Biochemist: The target is Thiosulfate/3-mercaptopyruvate sulfurtransferase from Alphaproteobacteria, and both chains are numbered sequentially as shown.
Target sequence: MLVDNRTDDFHLGLSKSGAATEAGTLPGAKNLPHTWITTNAEGAFRDTGALGKLYQAAGIPVSGPQVNFCNTGHLASIGWFVSHELLGNDEALLYDGSMADWTHSGREAEQKIRF
Starting nanobody, the first reference: QVQLQESGGGSVQAGGSLRLSCVASGSDFSFIFMDWYRQAPGKQRELVAGINMFLTPSYGDFVKGRFTISRDNAKNTVYLQMDSLKPEDTAVYYCAAFALDRGGLSGRYWGHGTQVTVSS

Modelled complex:
Amino acid sequence: MLVDNRTDDFHLGLSKSGAATEAGTLPGAKNLPHTWITTNAEGAFRDTGALGKLYQAAGIPVSGPQVNFCNTGHLASIGWFVSHELLGNDEALLYDGSMADWTHSGREAEQKIRF
Amino acid sequence: QVQLQESGGGSVQAGGSLRLSCVASGSDFSFIFMDWYRQAPGKQRELVAGINMFLTPSYGDFVKGRFTISRDNAKNTVYLQMDSLKPEDTAVYYCAAFALDRGGLSGRYWGHGTQVTVSS
């Protein structure tokens, strides 16, 4: 599963990081916003039972091949940590370059919403 | 080291079919996307189709039902089934891959290309 740890405005293509050349997400990605992982801004991580339910609600399996990404890799390290260290998914990977690298590669981002 | 090897190109009459294959090699890499591009003489290279490691395909705007991309993750192999071929499909077809190593470093890799020629 390709897991976008950005907030929904970035995932949907309504906002763009200055580090990226276009808005949108990786083709076929699901969204698990980093803001879901804690009980409030800068709060404690939710327990593993709650985290597992949030992944299920997002349609993201908690086992099997998984790639976590964001704009520049920073937030996706948190998503990787949750999957790999808290939920026990040994197949979770971090795409360090994230949307910054992807959009500079010349491959189009997926636009979830078009105006 | 990632290497991509295309096969299955050749000459065919209009209305015929070809199946392209591309094998990706490289220990300790995850091939996140595997794509087919094509380039005809005097034209820009264009995306034909791509497929992610979770088997979700995507197609370039001009591809409408004639071509089907598929992937075998156990073999790190991507296929392009090309049906109802037309002379305008004549091009060099390139395999491309986007891969991550174990450390999360990305790389984009290209094959050498395989010629597809469709005669009228």
């Amino acid at each position: 599963m390709l897991v976008d740890n950005r907030t929904d405005d970035f995932h949907l293509g309504l906002s763009k990081s200055g580090a990226a050349t276009e808005a949108g997400t990786l083709p076929g990605a699901k969204n698990l916003p980093h803001t879901w992982i804690t009980t409030n801004a800068e709060g404690a991580f939710r327990d593993t039972g709650a985290l597992g339910k949030l992944y299920q609600a997002a349609g993201i399996p908690v086992s099997g091949p998984q790639v976590n990404f964001c704009n520049t890799g920073h937030l996706a390290s948190i998503g990787w940590f949750v999957s790999h260290e808290l939920l026990g998914n040994d197949e979770a990977l971090l795409y360090d370059g994230s949307m910054a690298d992807w959009t500079h590669s010349g491959r189009e981002a997926e636009q979830k919403i078009r105006f | 080291q990632v290497q991509l090897q295309e096969s299955g190109g050749g000459s065919v009459q209009a209305g015929g079919s070809l199946r392209l294959s591309c094998v990706a090699s490289g220990s300790d890499f995850s091939f996140i996307f595997m794509d087919w591009y094509r380039q005809a003489p005097g034209k820009q290279r264009e995306l034909v189709a791509g497929i992610n490691m979770f088997l979700t395909p995507s197609y370039g705007d001009f591809v409408k039902g004639r071509f089907t991309i598929s992937r075998d993750n156990a073999k790190n192999t991507v296929y392009l089934q090309m049906d109802s071929l037309k002379p305008e499909d004549t091009a060099v077809y390139y395999c491309a891959a986007f891969a991550l190593d174990r450390g999360g470093l990305s790389g984009r890799y290209w094959g050498h290309g395989t010629q597809v020629t469709v005669s009228s």
Every structure here is computed, and every effect on binding is inferred from how a structure prediction model rated the interface; nothing was measured. Take S30M/T56G first. Ser30, in CDR1, makes marginal contact with the target's Leu93, and Thr56, in CDR2, does the same with the target's Gly28. What outcome for binding would you anticipate?

Structural biologist: A predicted decline, so the reference stands. The mutant isn't placed reliably, leaving no new contacts to read. Both old residues sat at the edge of the interface, and their contacts don't explain the loss.

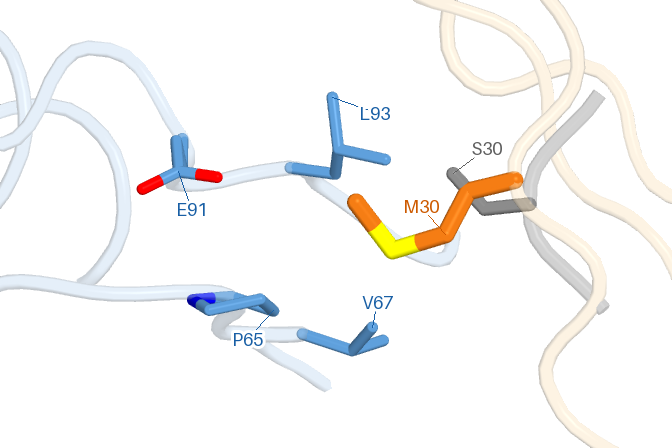
Close-up of S30M, with the old side chain gray, the new one orange and target residues Pro65, Val67, Glu91 and Leu93 blue. Each close-up shows one of several predicted models, with close polar atoms joined by dashes; the text goes by what most predictions agree on, which may be fewer bonds.

Biochemist: Next, F33Y/G50R/N52D. Phe33 in CDR1 lies against the target's Leu2, Pro27 and Trp102. In CDR2, Gly50 grazes the target's Arg107, while Asn52 touches Leu2 and its side chain hydrogen-bonds to the backbone of Pro27. Does this change make a weaker binder?

Structural biologist: Yes, weaker by prediction, and the reference is kept. The model gives no dependable position for the three new side chains. One plausible problem is Arg50, which brings a positive charge near the target's Arg107, but the substitutions were not separated.

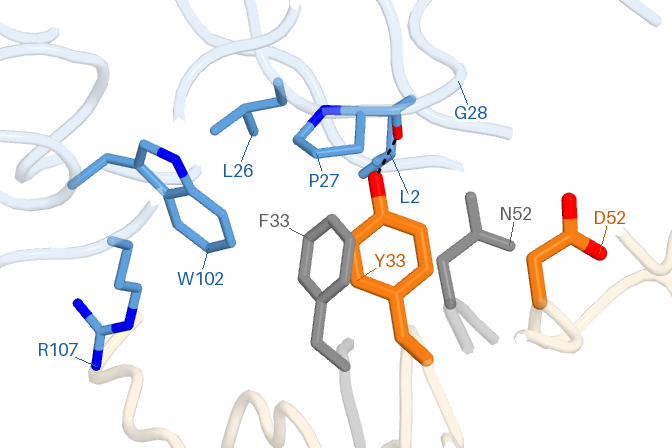
Close-up of F33Y and N52D beside target residues Leu2, Leu26, Pro27, Gly28, Trp102 and Arg107.

Biochemist: Now I32L alone. Ile32, in CDR1, lightly touches the target's Leu2 and Val67. Does binding survive intact?

Structural biologist: No, it is predicted to weaken, so Ile32 stays. The mutant's pose is too uncertain to show what Leu32 touches. Isoleucine and leucine are equally greasy and similar in size, so the difference in side-chain shape may matter here.

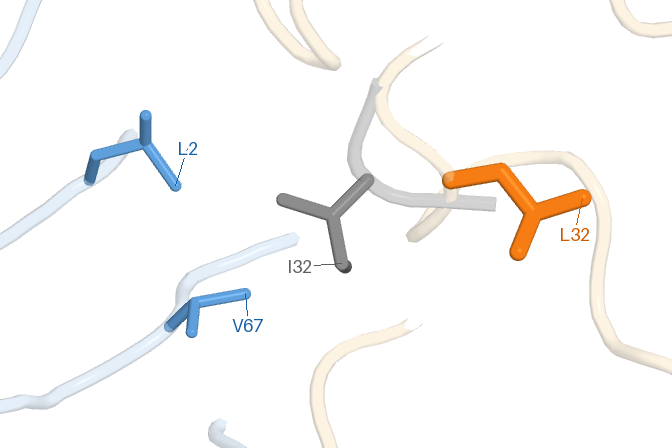
Close-up of I32L, the mutant laid onto the earlier design's pose, with target residues Leu2 and Val67.

Biochemist: Consider G50S/S58R, both in CDR2. Gly50 and Ser58 each make only slight contact with the target's Arg107. What does the pair do to affinity?

Structural biologist: It lowers it, by prediction, and the reference is unchanged. Again there is no trustworthy pose. Arg58 would add positive charge close to the target's Arg107, so repulsion is a reasonable suspicion, though Ser50 may contribute.

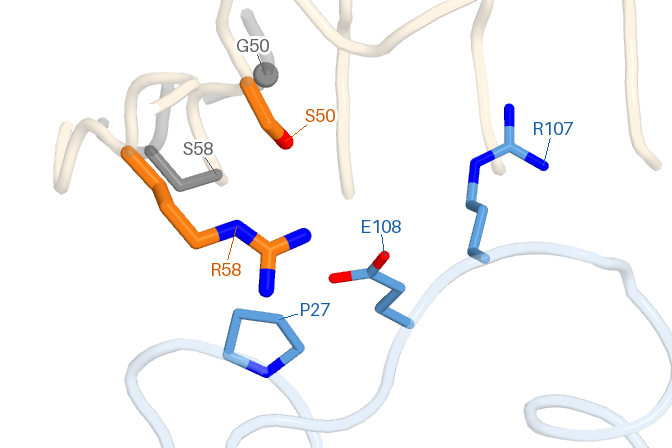
Close-up of S58R and G50S beside target residues Pro27, Arg107 and Glu108.

Biochemist: Moving to CDR3, L100V/L105Y. Leu100 rests on the target's Tyr95; Leu105 has no steady target contact. Better, worse or tie?

Structural biologist: Better, as predicted, and both substitutions carry forward. Val100 now only brushes the target's Leu94, and Tyr105 still touches nothing steadily. But the whole pose shifts: Ser30 reaches Leu93, and Ile32 settles on Val67 and Tyr95. In exchange, Phe33 leaves Leu2 and Pro27, and Asn52 loses its hydrogen bond to Pro27. The gain probably comes from this rearrangement, with neither substitution credited alone.

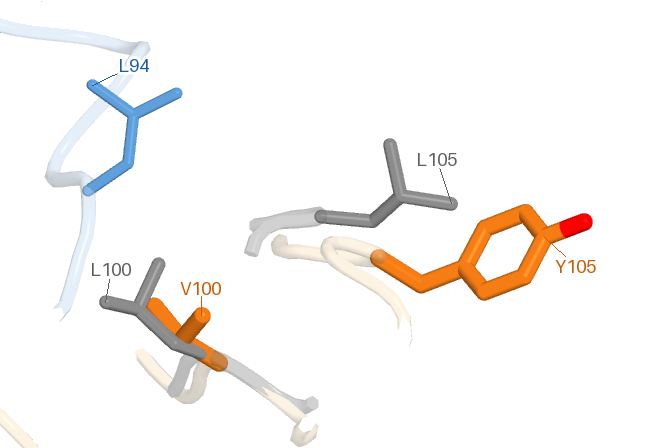
Close-up of L100V and L105Y, the old binder laid onto the new pose, with target residue Leu94.

Biochemist: In that new reference, Arg108 of CDR3 forms a salt bridge with the target's Asp101, though it also sits near the like-charged Arg107 of the target. If you tried R108N, what would you anticipate?

Structural biologist: A large predicted decline; Arg108 remains. The mutant has no reliable pose. Asparagine is neutral, so it cannot replace the salt bridge to Asp101, which is the likely cost in this setting.

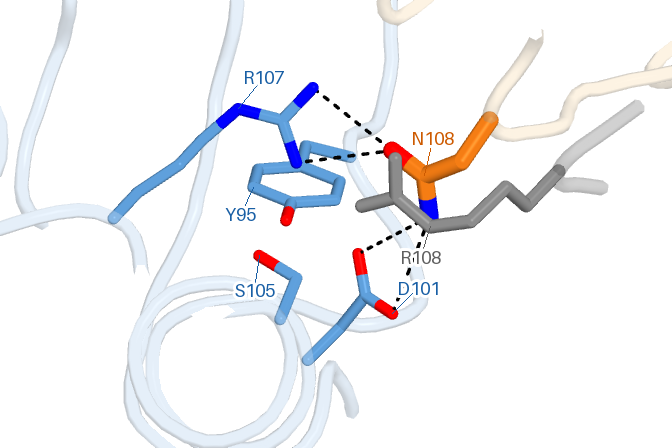
Close-up of R108N beside target residues Tyr95, Asp101, Ser105 and Arg107.

Biochemist: I32L returns, now paired with V100A. Ile32 lies on the target's Val67 and Tyr95, and Val100 lightly touches Leu94. Is I32L/V100A a weaker binder?

Structural biologist: Yes, much weaker by prediction, and it is dropped. No contacts can be read from the uncertain pose. I32L already looked unfavorable alone in the starting design. Alanine also offers less greasy surface than valine, but its share of the loss isn't isolated.

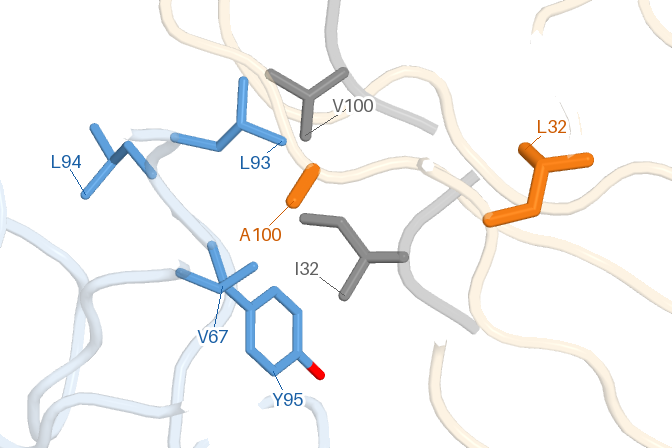
Close-up of V100A and I32L beside target residues Val67, Leu93, Leu94 and Tyr95.

Biochemist: R108N also comes back, this time as F98L/R108N. Phe98 in CDR3 sits on the target's Tyr95, and Arg108 still has its salt bridge to Asp101 and its like-charged neighbor, Arg107. Does binding survive?

Structural biologist: It does, and is predicted to improve, so both substitutions are kept. The pose shifts again. Leu98 touches Tyr95 and Trp102, while Asn108 hydrogen-bonds to Asp101, Ser105 and Arg107. Phe33 regains Leu2 and Pro27 and adds Leu26, but leaves Tyr95; Ser30 and Met53 both lose Leu93. R108N looked very poor without F98L, so its effect seems to depend on its surroundings. F98L alone is untested.

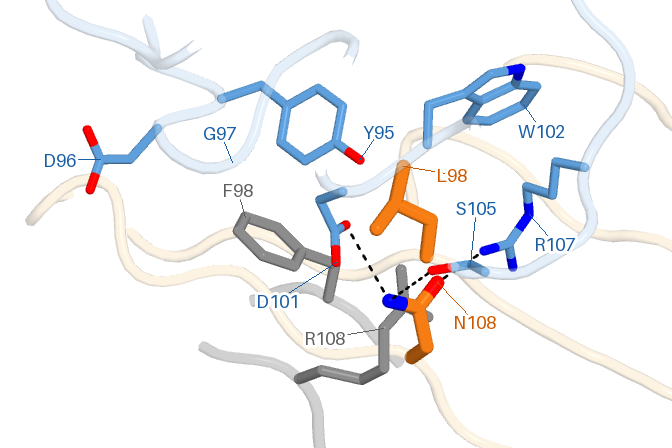
Close-up of F98L and R108N beside target residues Tyr95, Asp96, Gly97, Asp101, Trp102, Ser105 and Arg107.

Biochemist: From that reference, S106F. Ser106, also in CDR3, touches the target's Tyr95. What does the substitution do to affinity?

Structural biologist: Raises it, by prediction, and Phe106 joins the reference. It covers the target's Val67, Leu93, Leu94 and Tyr95. Framework residues also engage: Tyr37 meets Arg107 and its side chain hydrogen-bonds to the backbone of Glu108, while the backbone of Leu47 hydrogen-bonds to Glu108. Ile32 loses Tyr95, Phe54 loses Leu2, and Asn52 loses its bond to Pro27. As a single substitution, this gives a clearer reading: a large aromatic ring probably suits this greasy patch better than a small polar serine.

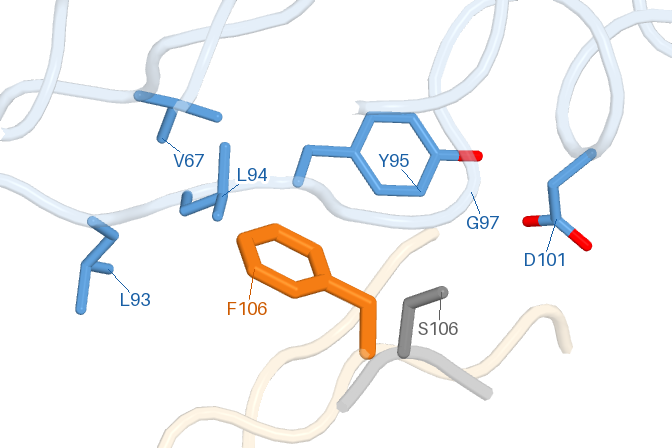
Close-up of S106F beside target residues Val67, Leu93, Leu94, Tyr95, Gly97 and Asp101.

Biochemist: Then F33P/A96M/N108S. Phe33 contacts the target's Leu2, Leu26, Pro27 and Trp102. In CDR3, Ala96 lies on Arg107, and Asn108 rests on Ser105 and hydrogen-bonds to Asp101, Ser105 and Arg107. Tag this mutant: better, worse or tie?

Structural biologist: Worse, by a wide predicted margin, so none of the three is adopted. The model settles on no clear pose. Proline lacks the broad aromatic surface of Phe33, a likely part of the loss, but the three effects can't be divided.

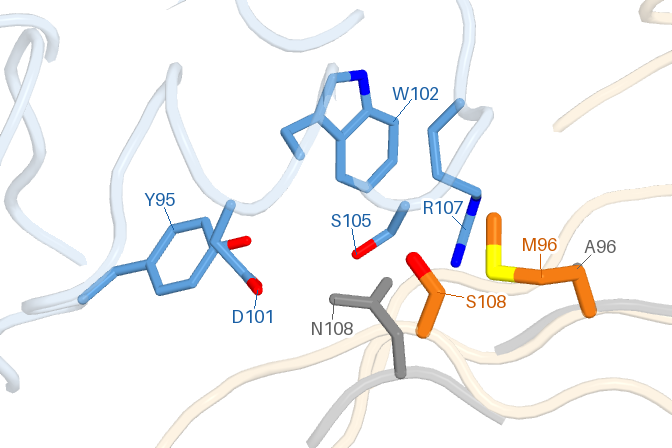
Close-up of N108S and A96M, the mutant laid onto the earlier design's pose, with target residues Tyr95, Asp101, Trp102, Ser105 and Arg107.

Biochemist: Back to CDR1 with I32H. Ile32 now sits against the target's Val67. What outcome would you anticipate?

Structural biologist: A large predicted decline, and isoleucine stays. His32 still touches Val67, so the contact list doesn't account for the drop. Histidine's greater polarity may be unwelcome beside valine, but greasy leucine also did poorly here, so polarity can't be the whole story.

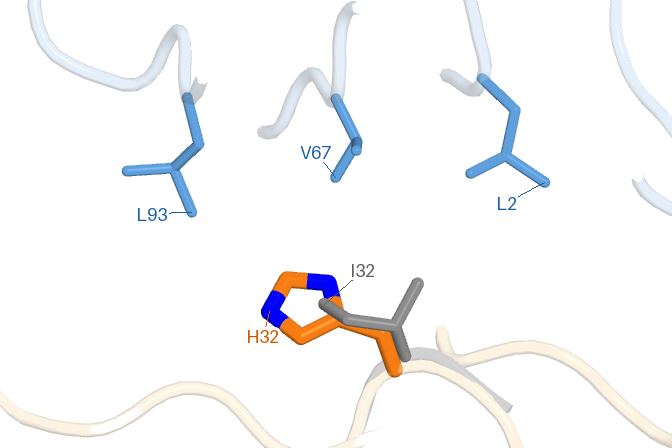
Close-up of I32H beside target residues Leu2, Val67 and Leu93.

Biochemist: F29Y/T56G/D101S spans CDR1, CDR2 and CDR3. Phe29, Thr56 and the binder's own Asp101 make no steady contact with the target. Is this mutant a weaker binder?

Structural biologist: Not weaker; stronger, by prediction, and all three substitutions carry forward. None of the new residues touches the target steadily either. Elsewhere, Tyr37 now meets Glu108, and Phe54 gains Leu2 and Val67, while Phe33 loses Leu26 and Asn108 loses its bond to Ser105. Any benefit is presumably indirect, and nothing shows which substitution supplies it.

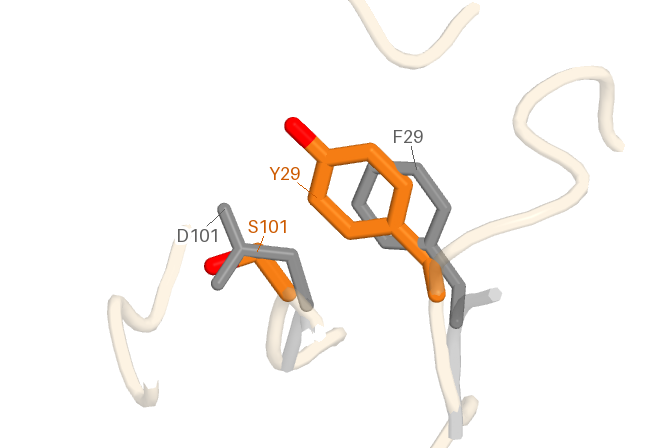
Close-up of F29Y and D101S, with no target residue close enough to be drawn.

Biochemist: Now N108L. Asn108 hydrogen-bonds to the target's Tyr95, Asp101 and Arg107 and rests on Ser105. Does binding survive intact?

Structural biologist: No, it is predicted to weaken greatly, and Asn108 is retained. Leu108 has no dependable pose. This is a single substitution, and leucine's side chain cannot form hydrogen bonds, so losing those polar links is the likely cause.

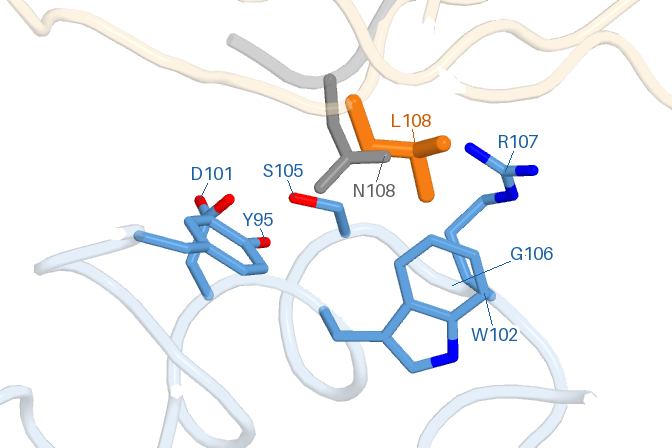
Close-up of N108L, the mutant laid onto the earlier design's pose, with target residues Tyr95, Asp101, Trp102, Ser105, Gly106 and Arg107.

Biochemist: What does F33L/L55I do to affinity? Phe33 touches the target's Leu2, Pro27 and Trp102, and Leu55 in CDR2 lies on Gly28.

Structural biologist: It lowers it, by prediction, so the reference holds. Ile55 keeps Gly28, but Leu33 keeps only Trp102, losing Leu2 and Pro27. The smaller, non-aromatic side chain at position 33 probably covers less of the target, though L55I could also contribute.

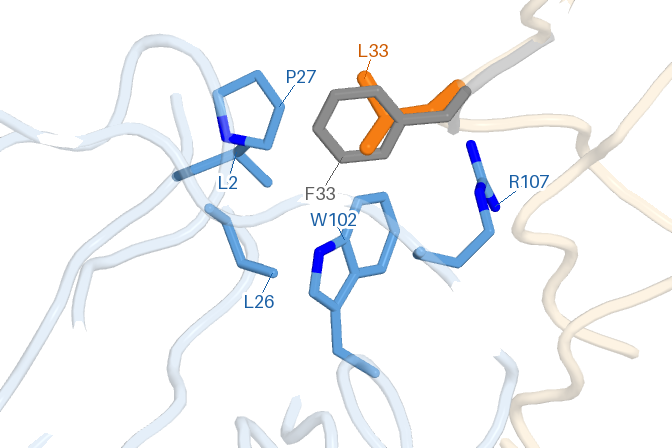
Close-up of F33L beside target residues Leu2, Leu26, Pro27, Trp102 and Arg107.

Biochemist: And L55F/L98Y? Leu55 lies on the target's Gly28, and Leu98 on Tyr95 and Trp102. Better, worse or tie?

Structural biologist: Much worse, as predicted; both leucines stay. There is no firm pose to interpret. Both newcomers are bulkier, so crowding is possible, although Phe98 was accommodated earlier in a different pose. The pair doesn't reveal which change hurts more.

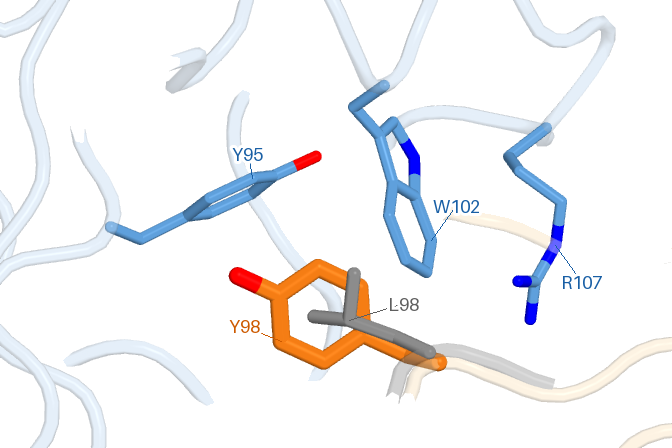
Close-up of L98Y, the mutant laid onto the earlier design's pose, with target residues Tyr95, Trp102 and Arg107.

Biochemist: Take F54W in CDR2. Phe54 covers the target's Met1, Leu2, Pro65 and Val67. What would you anticipate?

Structural biologist: Essentially no change in predicted binding, so the reference keeps Phe54. Trp54 still covers Met1, Leu2 and Pro65. It loses Val67 but gains a side-chain hydrogen bond to the backbone of Pro65, and those differences may offset each other.

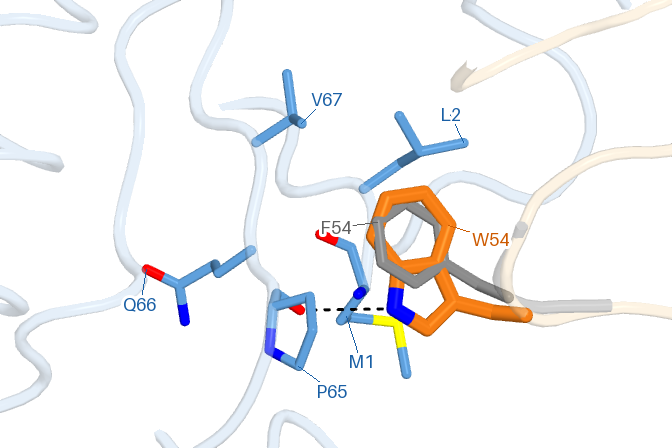
Close-up of F54W beside target residues Met1, Leu2, Pro65, Gln66 and Val67.

Biochemist: Which design stands as the overall best, and what separates it from the start?

Structural biologist: The F29Y/T56G/D101S mutant, which also carries L100V, L105Y, F98L, R108N and S106F. It is predicted to bind far better than the starting design, though real binding remains unknown.
Best design: QVQLQESGGGSVQAGGSLRLSCVASGSDYSFIFMDWYRQAPGKQRELVAGINMFLGPSYGDFVKGRFTISRDNAKNTVYLQMDSLKPEDTAVYYCAALAVSRGGYFGNYWGHGTQVTVSS

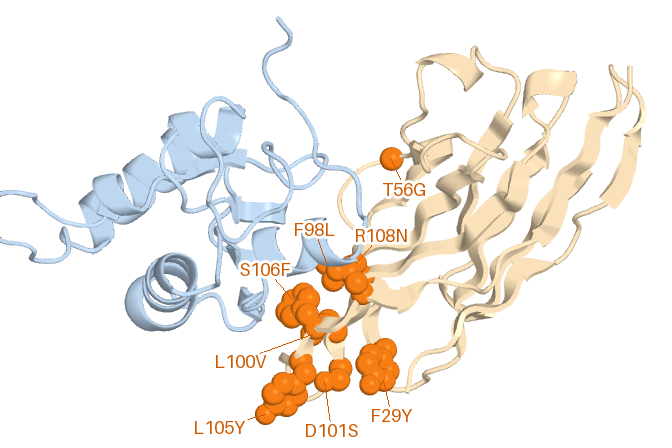
The whole final complex, with the target pale blue, the binder pale orange and the side chains that differ from the start shown as orange spheres.

Biochemist: So what does this target want from a binder?

Structural biologist: The predictions favor greasy side chains around a polar, charged center. Phe106 has the clearest support, covering the target's Val67, Leu93, Leu94 and Tyr95. Phe33 suits Leu2, Pro27 and Trp102; tyrosine, proline and leucine there all appeared in losing mutants, though always with other substitutions. Position 54 wants a large aromatic, with phenylalanine and tryptophan about equal. Position 32 favors isoleucine over leucine or histidine.

Biochemist: And the other positions?

Structural biologist: Leu98 fits against Tyr95 and Trp102, and Leu55 against Gly28, but their alternatives were tested only in combinations. Position 108 needs a polar partner for the target's Asp101 and its neighbors: asparagine in the final setting, arginine in an earlier one, and not leucine. The binder's Asp35 forms a salt bridge with the target's Arg107, so keeping that negative charge seems sensible, though it was never varied. Tyr37, Leu47 and Trp110 add framework contacts around Ser105 to Glu108, also untested.

Biochemist: What should a designer avoid?

Structural biologist: Greasy replacements at position 108, and polar or reshaped ones at position 32. Be cautious about new positive charge at positions 50 and 58, near the target's Arg107; both arginines appeared in losing mutants, but neither was isolated. Finally, retest substitutions as the pose changes: R108N looked very poor alone, yet was part of an improvement alongside F98L.